Researcher: A lone histidine sits among acidic and hydrophobic residues at this site on an archaeal DUF3194 domain-containing protein.

The target is: MEPTDEEVVRTAAEAAEGFVFSRYRRSEVDDLDVTVHFEDGLLEVDVYLNVEDGAADDVAEDAVLAAESAVDELFAEREE

The starting 66-residue minibinder is: GPARAKLVLPVPSSGPNILTYSSRLFRLDGKPYFVVFEVEAKDRAEAEREIARLRAEYVAEVERAQ

In silico complex, binder last:
Amino acid sequence: MEPTDEEVVRTAAEAAEGFVFSRYRRSEVDDLDVTVHFEDGLLEVDVYLNVEDGAADDVAEDAVLAAESAVDELFAEREE
Amino acid sequence: GPARAKLVLPVPSSGPNILTYSSRLFRLDGKPYFVVFEVEAKDRAEAEREIARLRAEYVAEVERAQ
């Protein structure tokens, strides 16, 4: 059975959030905004992260890549 | 400092409406709050306006409860 639109959106968002919190405790994060938008067959994942860490740009990029990987996995699991 | 990343990928859609999911961690008086909103709307601007309204309402309620 093919994933629903809601499953896709939540899978992407939860993966991005999970990646960020795998690298930082909530107490270390000044601001986090994860937005996932699904329209016309295009899934847009946008991560804004504010932490006092020089690697923050890399973490934000890895978070959106984690979301992509999770969505790919979701569809792979639902195929024969 | 602030960091931002964005990715757009093609994904099969099963519905006619637009889904927007937004999660936000923010801090009030040093205390973290994490809130999630999911909105289904006819266009992106409407979805974004509704999420912004819901978040502002939540922040106001938290501030008032303190």

How do they fit together?

Modeller: The complexes are computed models, so every structure and outcome is a prediction rather than a measurement. The binder's first strand pairs with the target's backbone from Leu43 to Val51, and its second from Leu32 to Phe38, passing that histidine, His37. The loop between them meets target Asp5, Phe38 and Phe75.

Researcher: If Tyr21Glu goes into the binder, is the complex more or less stable?

Modeller: About equally stable, as predicted. This second-strand residue loses its contact with target Arg10 and its hydrogen bond to Glu17, but still touches Val9 and Ala13 and pairs with Val36. The starting design remains the baseline.

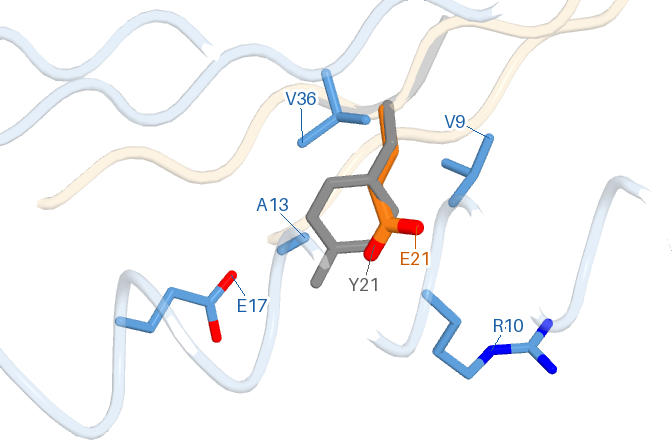
Tyr21Glu near target Val9, Arg10, Ala13 and Glu17, with the old side chain gray, the new one orange and target residues blue. The close-ups each come from a single predicted structure, whose polar contacts are dashed; a bond that most other predictions lack is treated as absent in the text.

Researcher: With Lys6Val and Tyr21Gln, does binding suffer?

Modeller: Yes, predicted binding suffers badly. Binder Lys6, on the first strand, normally forms a salt bridge with target Glu44, while Tyr21 rests against a target helix. The variant cannot be placed reliably, and neither edit can be blamed alone.

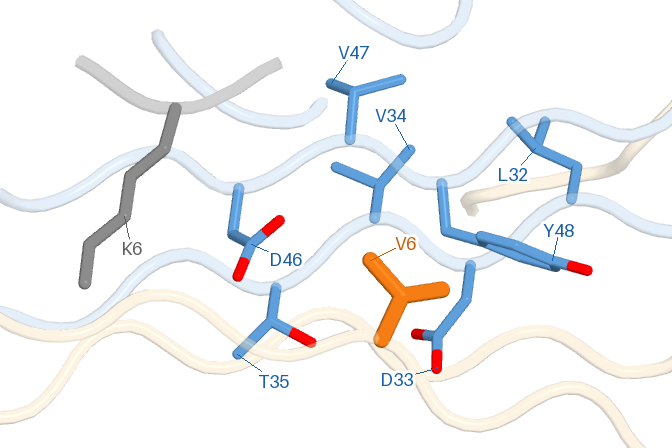
Lys6Val, overlaid on the earlier pose, with target Asp33, Thr35, Asp46 and Tyr48.

Researcher: Should Ile18Lys count as a downgrade?

Modeller: No, it is predicted to be a lateral move. The second-strand lysine keeps isoleucine's contact with target Glu39 and adds a salt bridge, perhaps worth little because water competes for both charges.

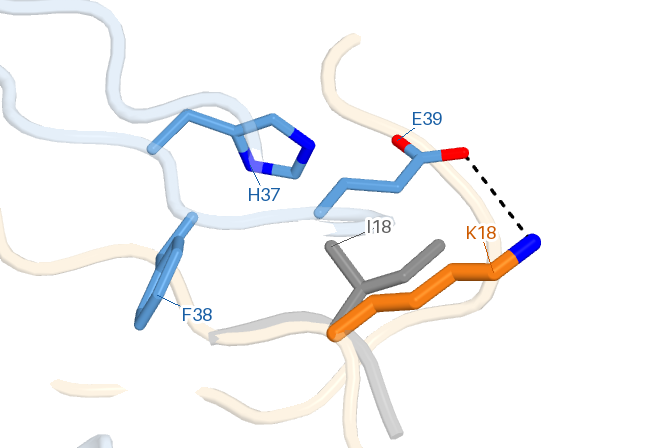
Ile18Lys beside target His37, Phe38 and Glu39.

Researcher: Briefly, Ala3Glu with Thr20Ser, and binding?

Modeller: No appreciable predicted effect. The first-strand glutamate adds hydrogen bonds to the target backbone from Asp57 to Ala60, and serine preserves threonine's bond to target His37. The contacts do not explain why the extra bonds bring nothing.

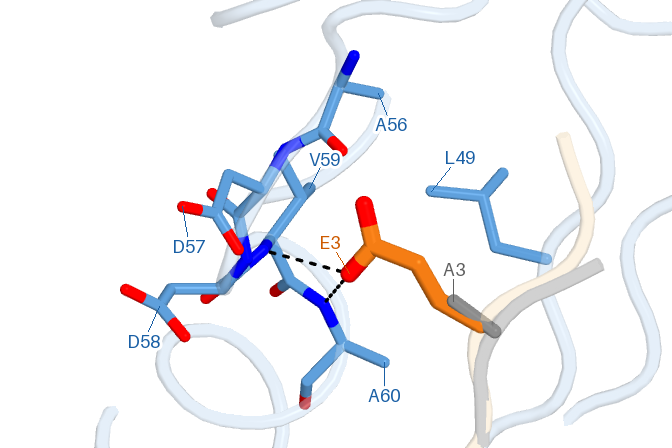
Ala3Glu beside target Leu49 and Ala56 through Ala60.

Researcher: Rank Leu25Tyr against the baseline: which binds more strongly?

Modeller: The variant is predicted to be stronger and becomes the baseline. Like leucine, this second-strand tyrosine lies against target Phe21 and Arg26, but it also reaches Val29 and hydrogen-bonds to the Arg26 backbone. The broader ring probably fills this patch better.

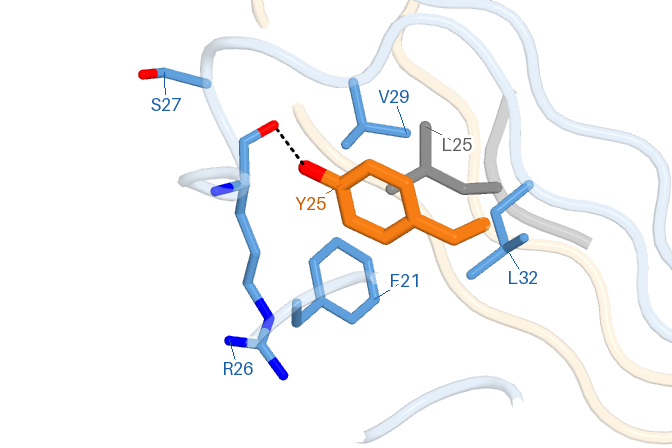
Leu25Tyr among target Phe21, Arg26, Val29 and Leu32.

Researcher: Could Ser23Met with Arg55Gly cost the binder some grip?

Modeller: No, the modelled grip stays as before. Methionine trades serine's hydrogen bond to target Glu17 for packing against Ala13, Glu14 and Glu17. Glycine removes the binder helix's salt bridge to target Asp33. A gain and a loss may cancel.

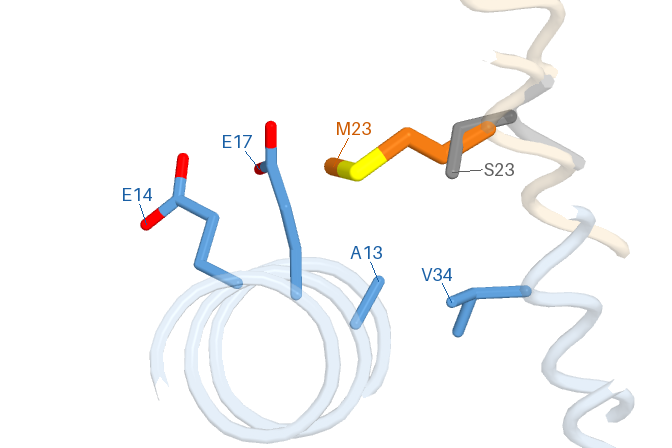
Ser23Met near target Ala13, Glu14 and Glu17.

Researcher: With Pro10Ile and Arg24Ala, is the complex more or less stable?

Modeller: Less stable, by prediction. Either residue at binder position 10 only grazes target Gly41 and Leu42, whereas alanine gives up arginine's salt bridge to target Asp31. That loss is a plausible cause, though this trial does not isolate it.

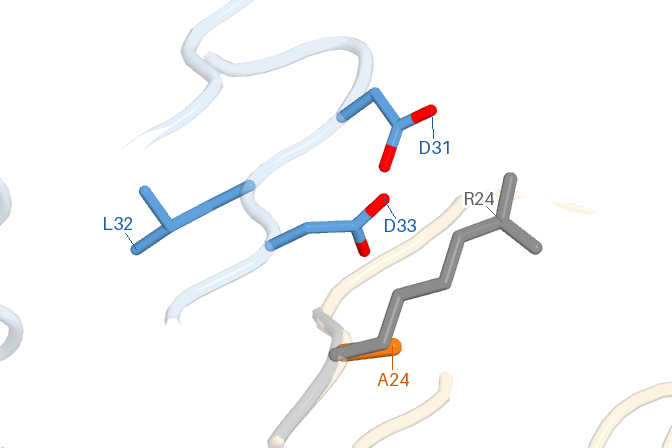
Arg24Ala beside target Asp31, Leu32 and Asp33.

Researcher: Does binding suffer with Arg24Pro alone?

Modeller: Yes, it is expected to suffer. The bridge to target Asp31 disappears again, suggesting that this acidic stretch favors a positive partner. Proline may also strain the binder's strand.

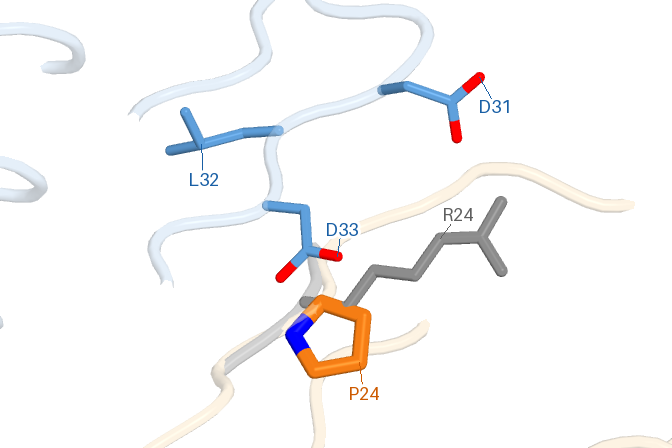
Arg24Pro beside target Asp31, Leu32 and Asp33.

Researcher: Is Lys6Arg with Tyr21Glu a downgrade?

Modeller: Yes, a predicted downgrade. Arginine preserves the bridge to target Glu44, but glutamate loses tyrosine's packing against target Arg10 and Ala13. Thinner coverage of that helix may matter, although Tyr21Glu alone is tolerated in the starting design.

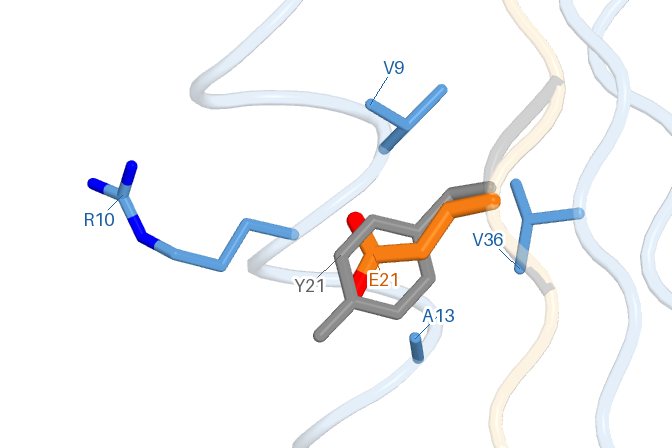
Tyr21Glu near target Val9, Arg10 and Ala13.

Researcher: Briefly, what do Arg27Asp and Glu38Pro do to binding?

Modeller: They severely impair it in the prediction. Binder position 27 loses its backbone bond to target Asp30, and position 38 its faint contact with target Glu6, Val9 and Arg10. Aspartate may be repelled by nearby acids, or proline may disrupt the binder's third strand.

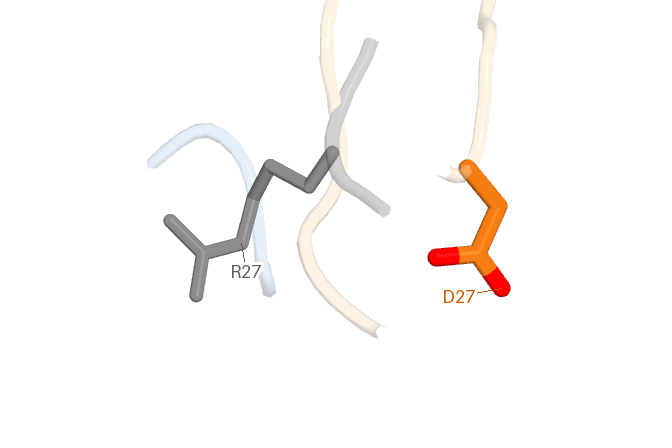
Arg27Asp, with the old binder overlaid on the new pose and no target residue close enough to draw.

Researcher: Which binds more strongly, Lys6Tyr with Tyr25Lys or the baseline?

Modeller: The baseline, by a wide predicted margin. The edits remove both the charge that pairs with target Glu44 and the ring against target Phe21, Arg26 and Val29. Either could matter, but the variant's placement is too uncertain to describe new contacts.

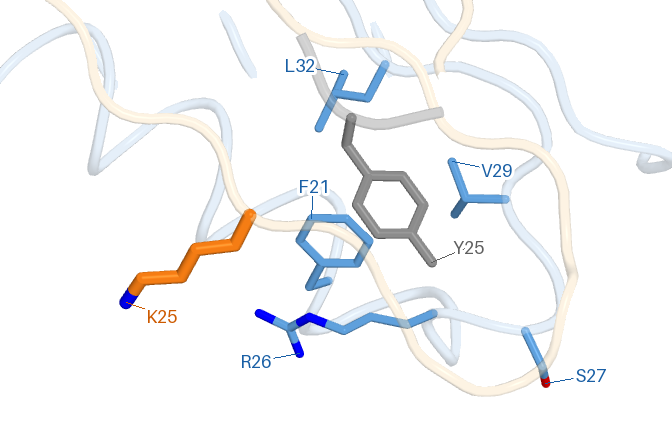
Tyr25Lys, overlaid on the earlier pose, near target Phe21, Arg26 and Val29.

Researcher: Could Tyr25Phe with Arg27Gln loosen the grip?

Modeller: No, the computed grip holds. Phenylalanine keeps the ring's packing without the hydrogen bond to target Arg26. Position 27 exchanges its backbone bond with target Asp30 for glutamine's bonds to the Arg26 and Val29 backbone. The hydroxyl seems dispensable, unless glutamine compensates.

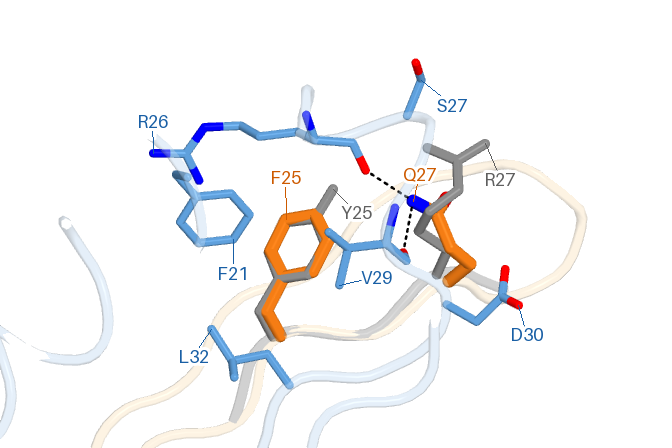
Tyr25Phe and Arg27Gln near target Phe21, Arg26, Val29 and Asp30.

Researcher: If Val11Ala and Gly15Arg go in, is the complex more or less stable?

Modeller: More stable in the prediction, so both loop edits join the baseline. Alanine still touches target Phe38 and Phe75 but gives up Val8, Leu43 and Val71, the last now met by binder Leu9. Arginine replaces glycine's backbone bond to target Asp5 with salt bridges to Asp5 and Glu6. Charge pairing or an easier loop fit could be responsible.

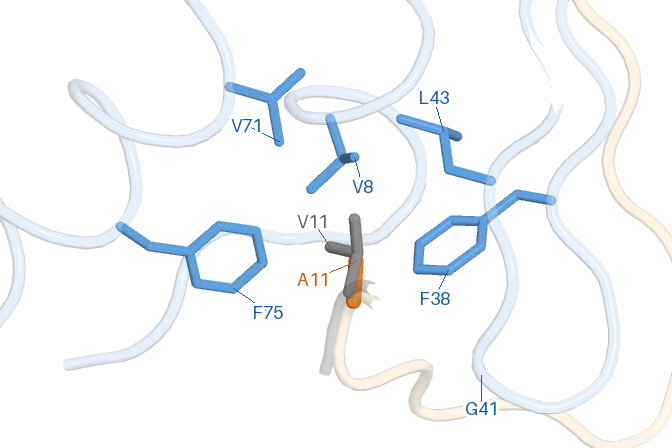
Val11Ala among target Val8, Phe38, Leu43, Val71 and Phe75.

Researcher: Does binding suffer with Ile18Val?

Modeller: No, it is predicted to hold steady. The shorter side chain lets go of target His37 but keeps Glu39, so this position appears tolerant.

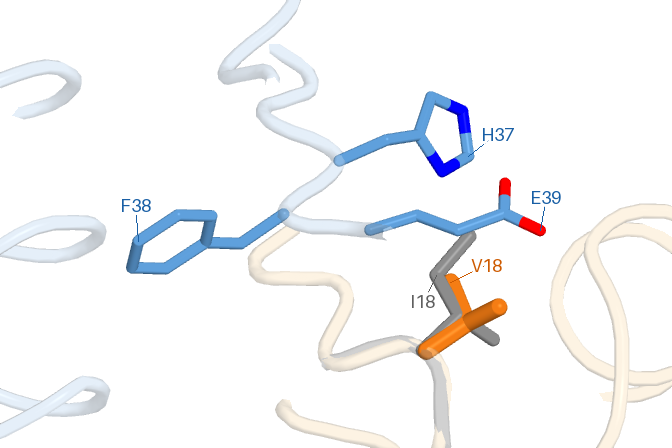
Ile18Val beside target His37, Phe38 and Glu39.

Researcher: Should Ile51Leu be considered a downgrade?

Modeller: No, essentially a lateral move in the model. In the binder's helix, isoleucine has no lasting target contact, and leucine merely brushes target Thr35.

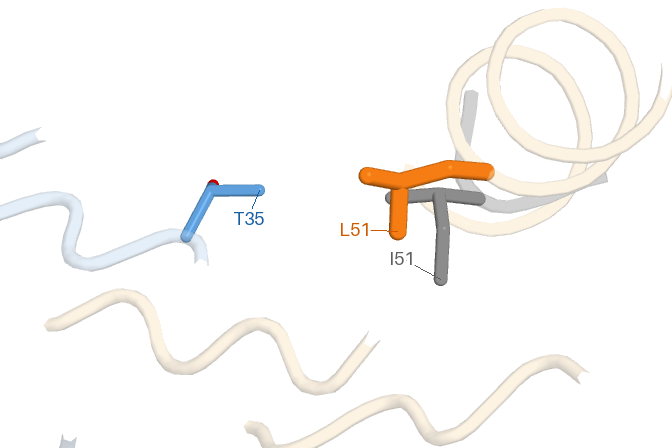
Ile51Leu near target Thr35.

Researcher: Briefly, Leu19Glu with Glu38Phe, and binding?

Modeller: They impair predicted binding. Binder Leu19, on the second strand, covers target Asp5, Glu6 and Val9. Glutamate keeps only the Asp5 packing, setting like charges together. Phenylalanine removes a like-charge pairing with target Glu6 and rests against Glu6 and Val9, apparently without making up the difference.

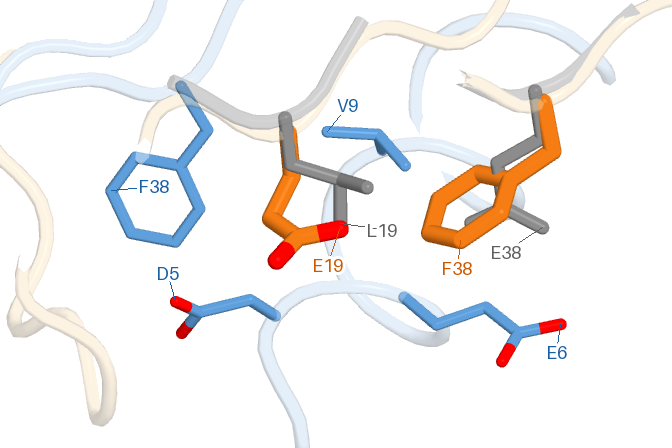
Leu19Glu and Glu38Phe near target Asp5, Glu6 and Val9.

Researcher: How does Tyr21Glu with Ile51Leu rank against the baseline?

Modeller: The baseline is predicted to bind more strongly. Glutamate keeps target Val9 and Arg10 but loses Ala13, while leucine again brushes target Thr35. Since Ile51Leu alone is neutral, Tyr21Glu is implicated. The Ala13 contact may be what counts, as it survives only in the trial where this glutamate is tolerated.

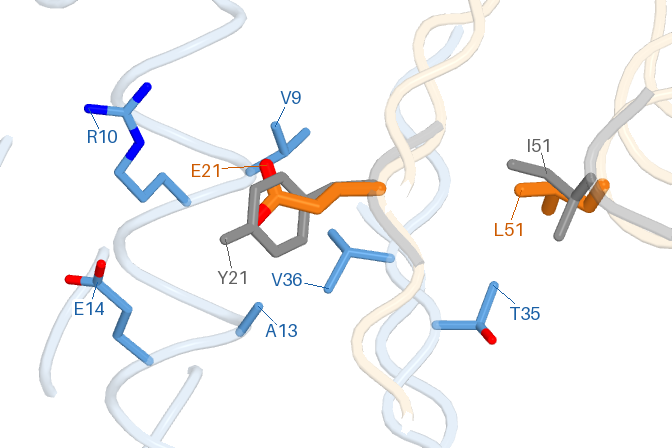
Tyr21Glu and Ile51Leu with target Val9, Arg10, Ala13 and Thr35.

Researcher: Could Lys6Arg with Arg15Ser cost some grip?

Modeller: No, the predicted grip is about the same. Position 6 still bridges to target Glu44, while serine swaps the loop's salt bridges for a backbone bond to target Asp5. That cautions against crediting the earlier loop gain to those bridges alone.

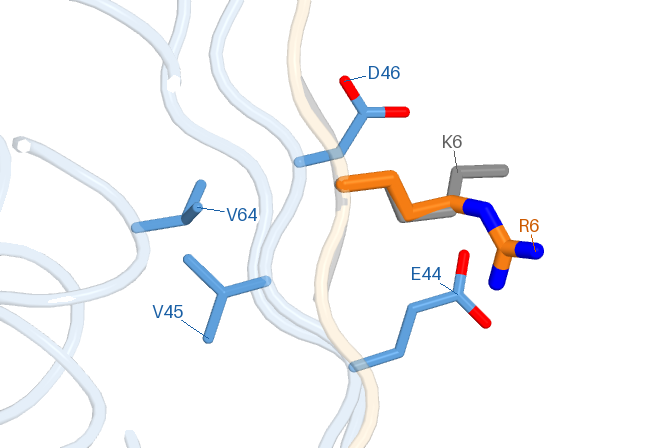
Lys6Arg beside target Glu44, Val45 and Asp46.

Researcher: With Lys6Arg and Leu9Arg, is the complex more or less stable?

Modeller: About equally stable, as modelled. The bridge to target Glu44 persists. At first-strand position 9, arginine keeps target Leu43 and trades packing against Glu68 and Val71 for a salt bridge to Asp72, possibly an even exchange.

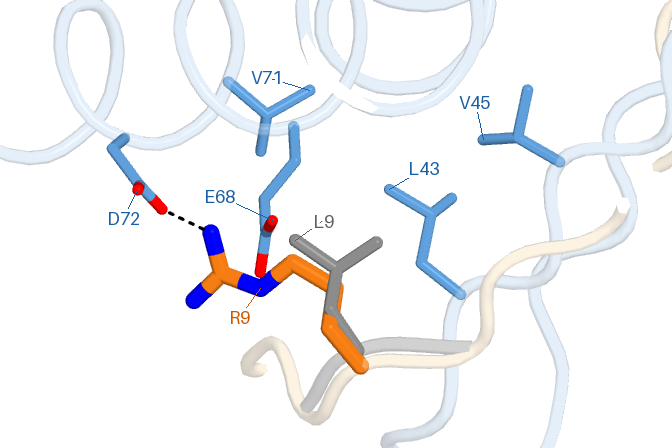
Leu9Arg near target Leu43, Glu68, Val71 and Asp72.

Researcher: Which design comes out best overall?

Modeller: The one carrying Leu25Tyr, Val11Ala and Gly15Arg. It has a confidently modelled interface and is predicted to bind far better than the start.

Its sequence is: GPARAKLVLPAPSSRPNILTYSSRYFRLDGKPYFVVFEVEAKDRAEAEREIARLRAEYVAEVERAQ

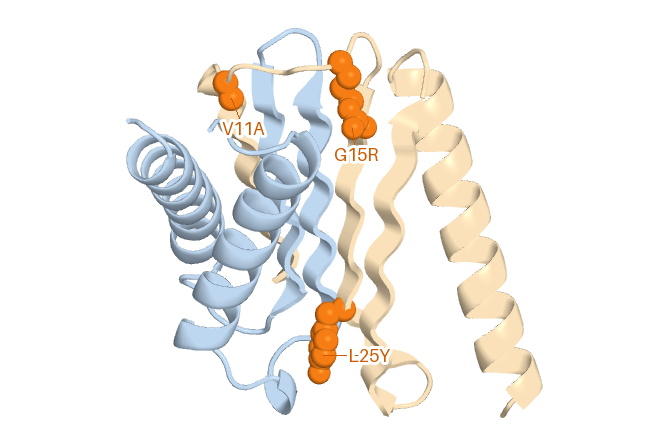
The final complex, with the target pale blue, the binder pale orange and the side chains changed from the start as orange spheres.

Researcher: What does this target want from a binder?

Modeller: The predictions favor two strands paired with the target's backbone, with large, uncharged side chains on the second: leucine at binder position 19, tyrosine at 21, and an aromatic ring at 25 against target Phe21, Arg26 and Val29. They also favor lysine or arginine at binder position 6 for target Glu44, and arginine at 24 for target Asp31. In the binder's loop, Ala11 with Arg15 is favored as a pair, though the charge may be optional.

They disfavor glutamate at binder position 21 in the improved designs, and proline at 24. On the weaker evidence of paired edits, they also argue against acids at 19 and 27, proline at 38, lysine at 25, and removing the positive charge at 6 or 24.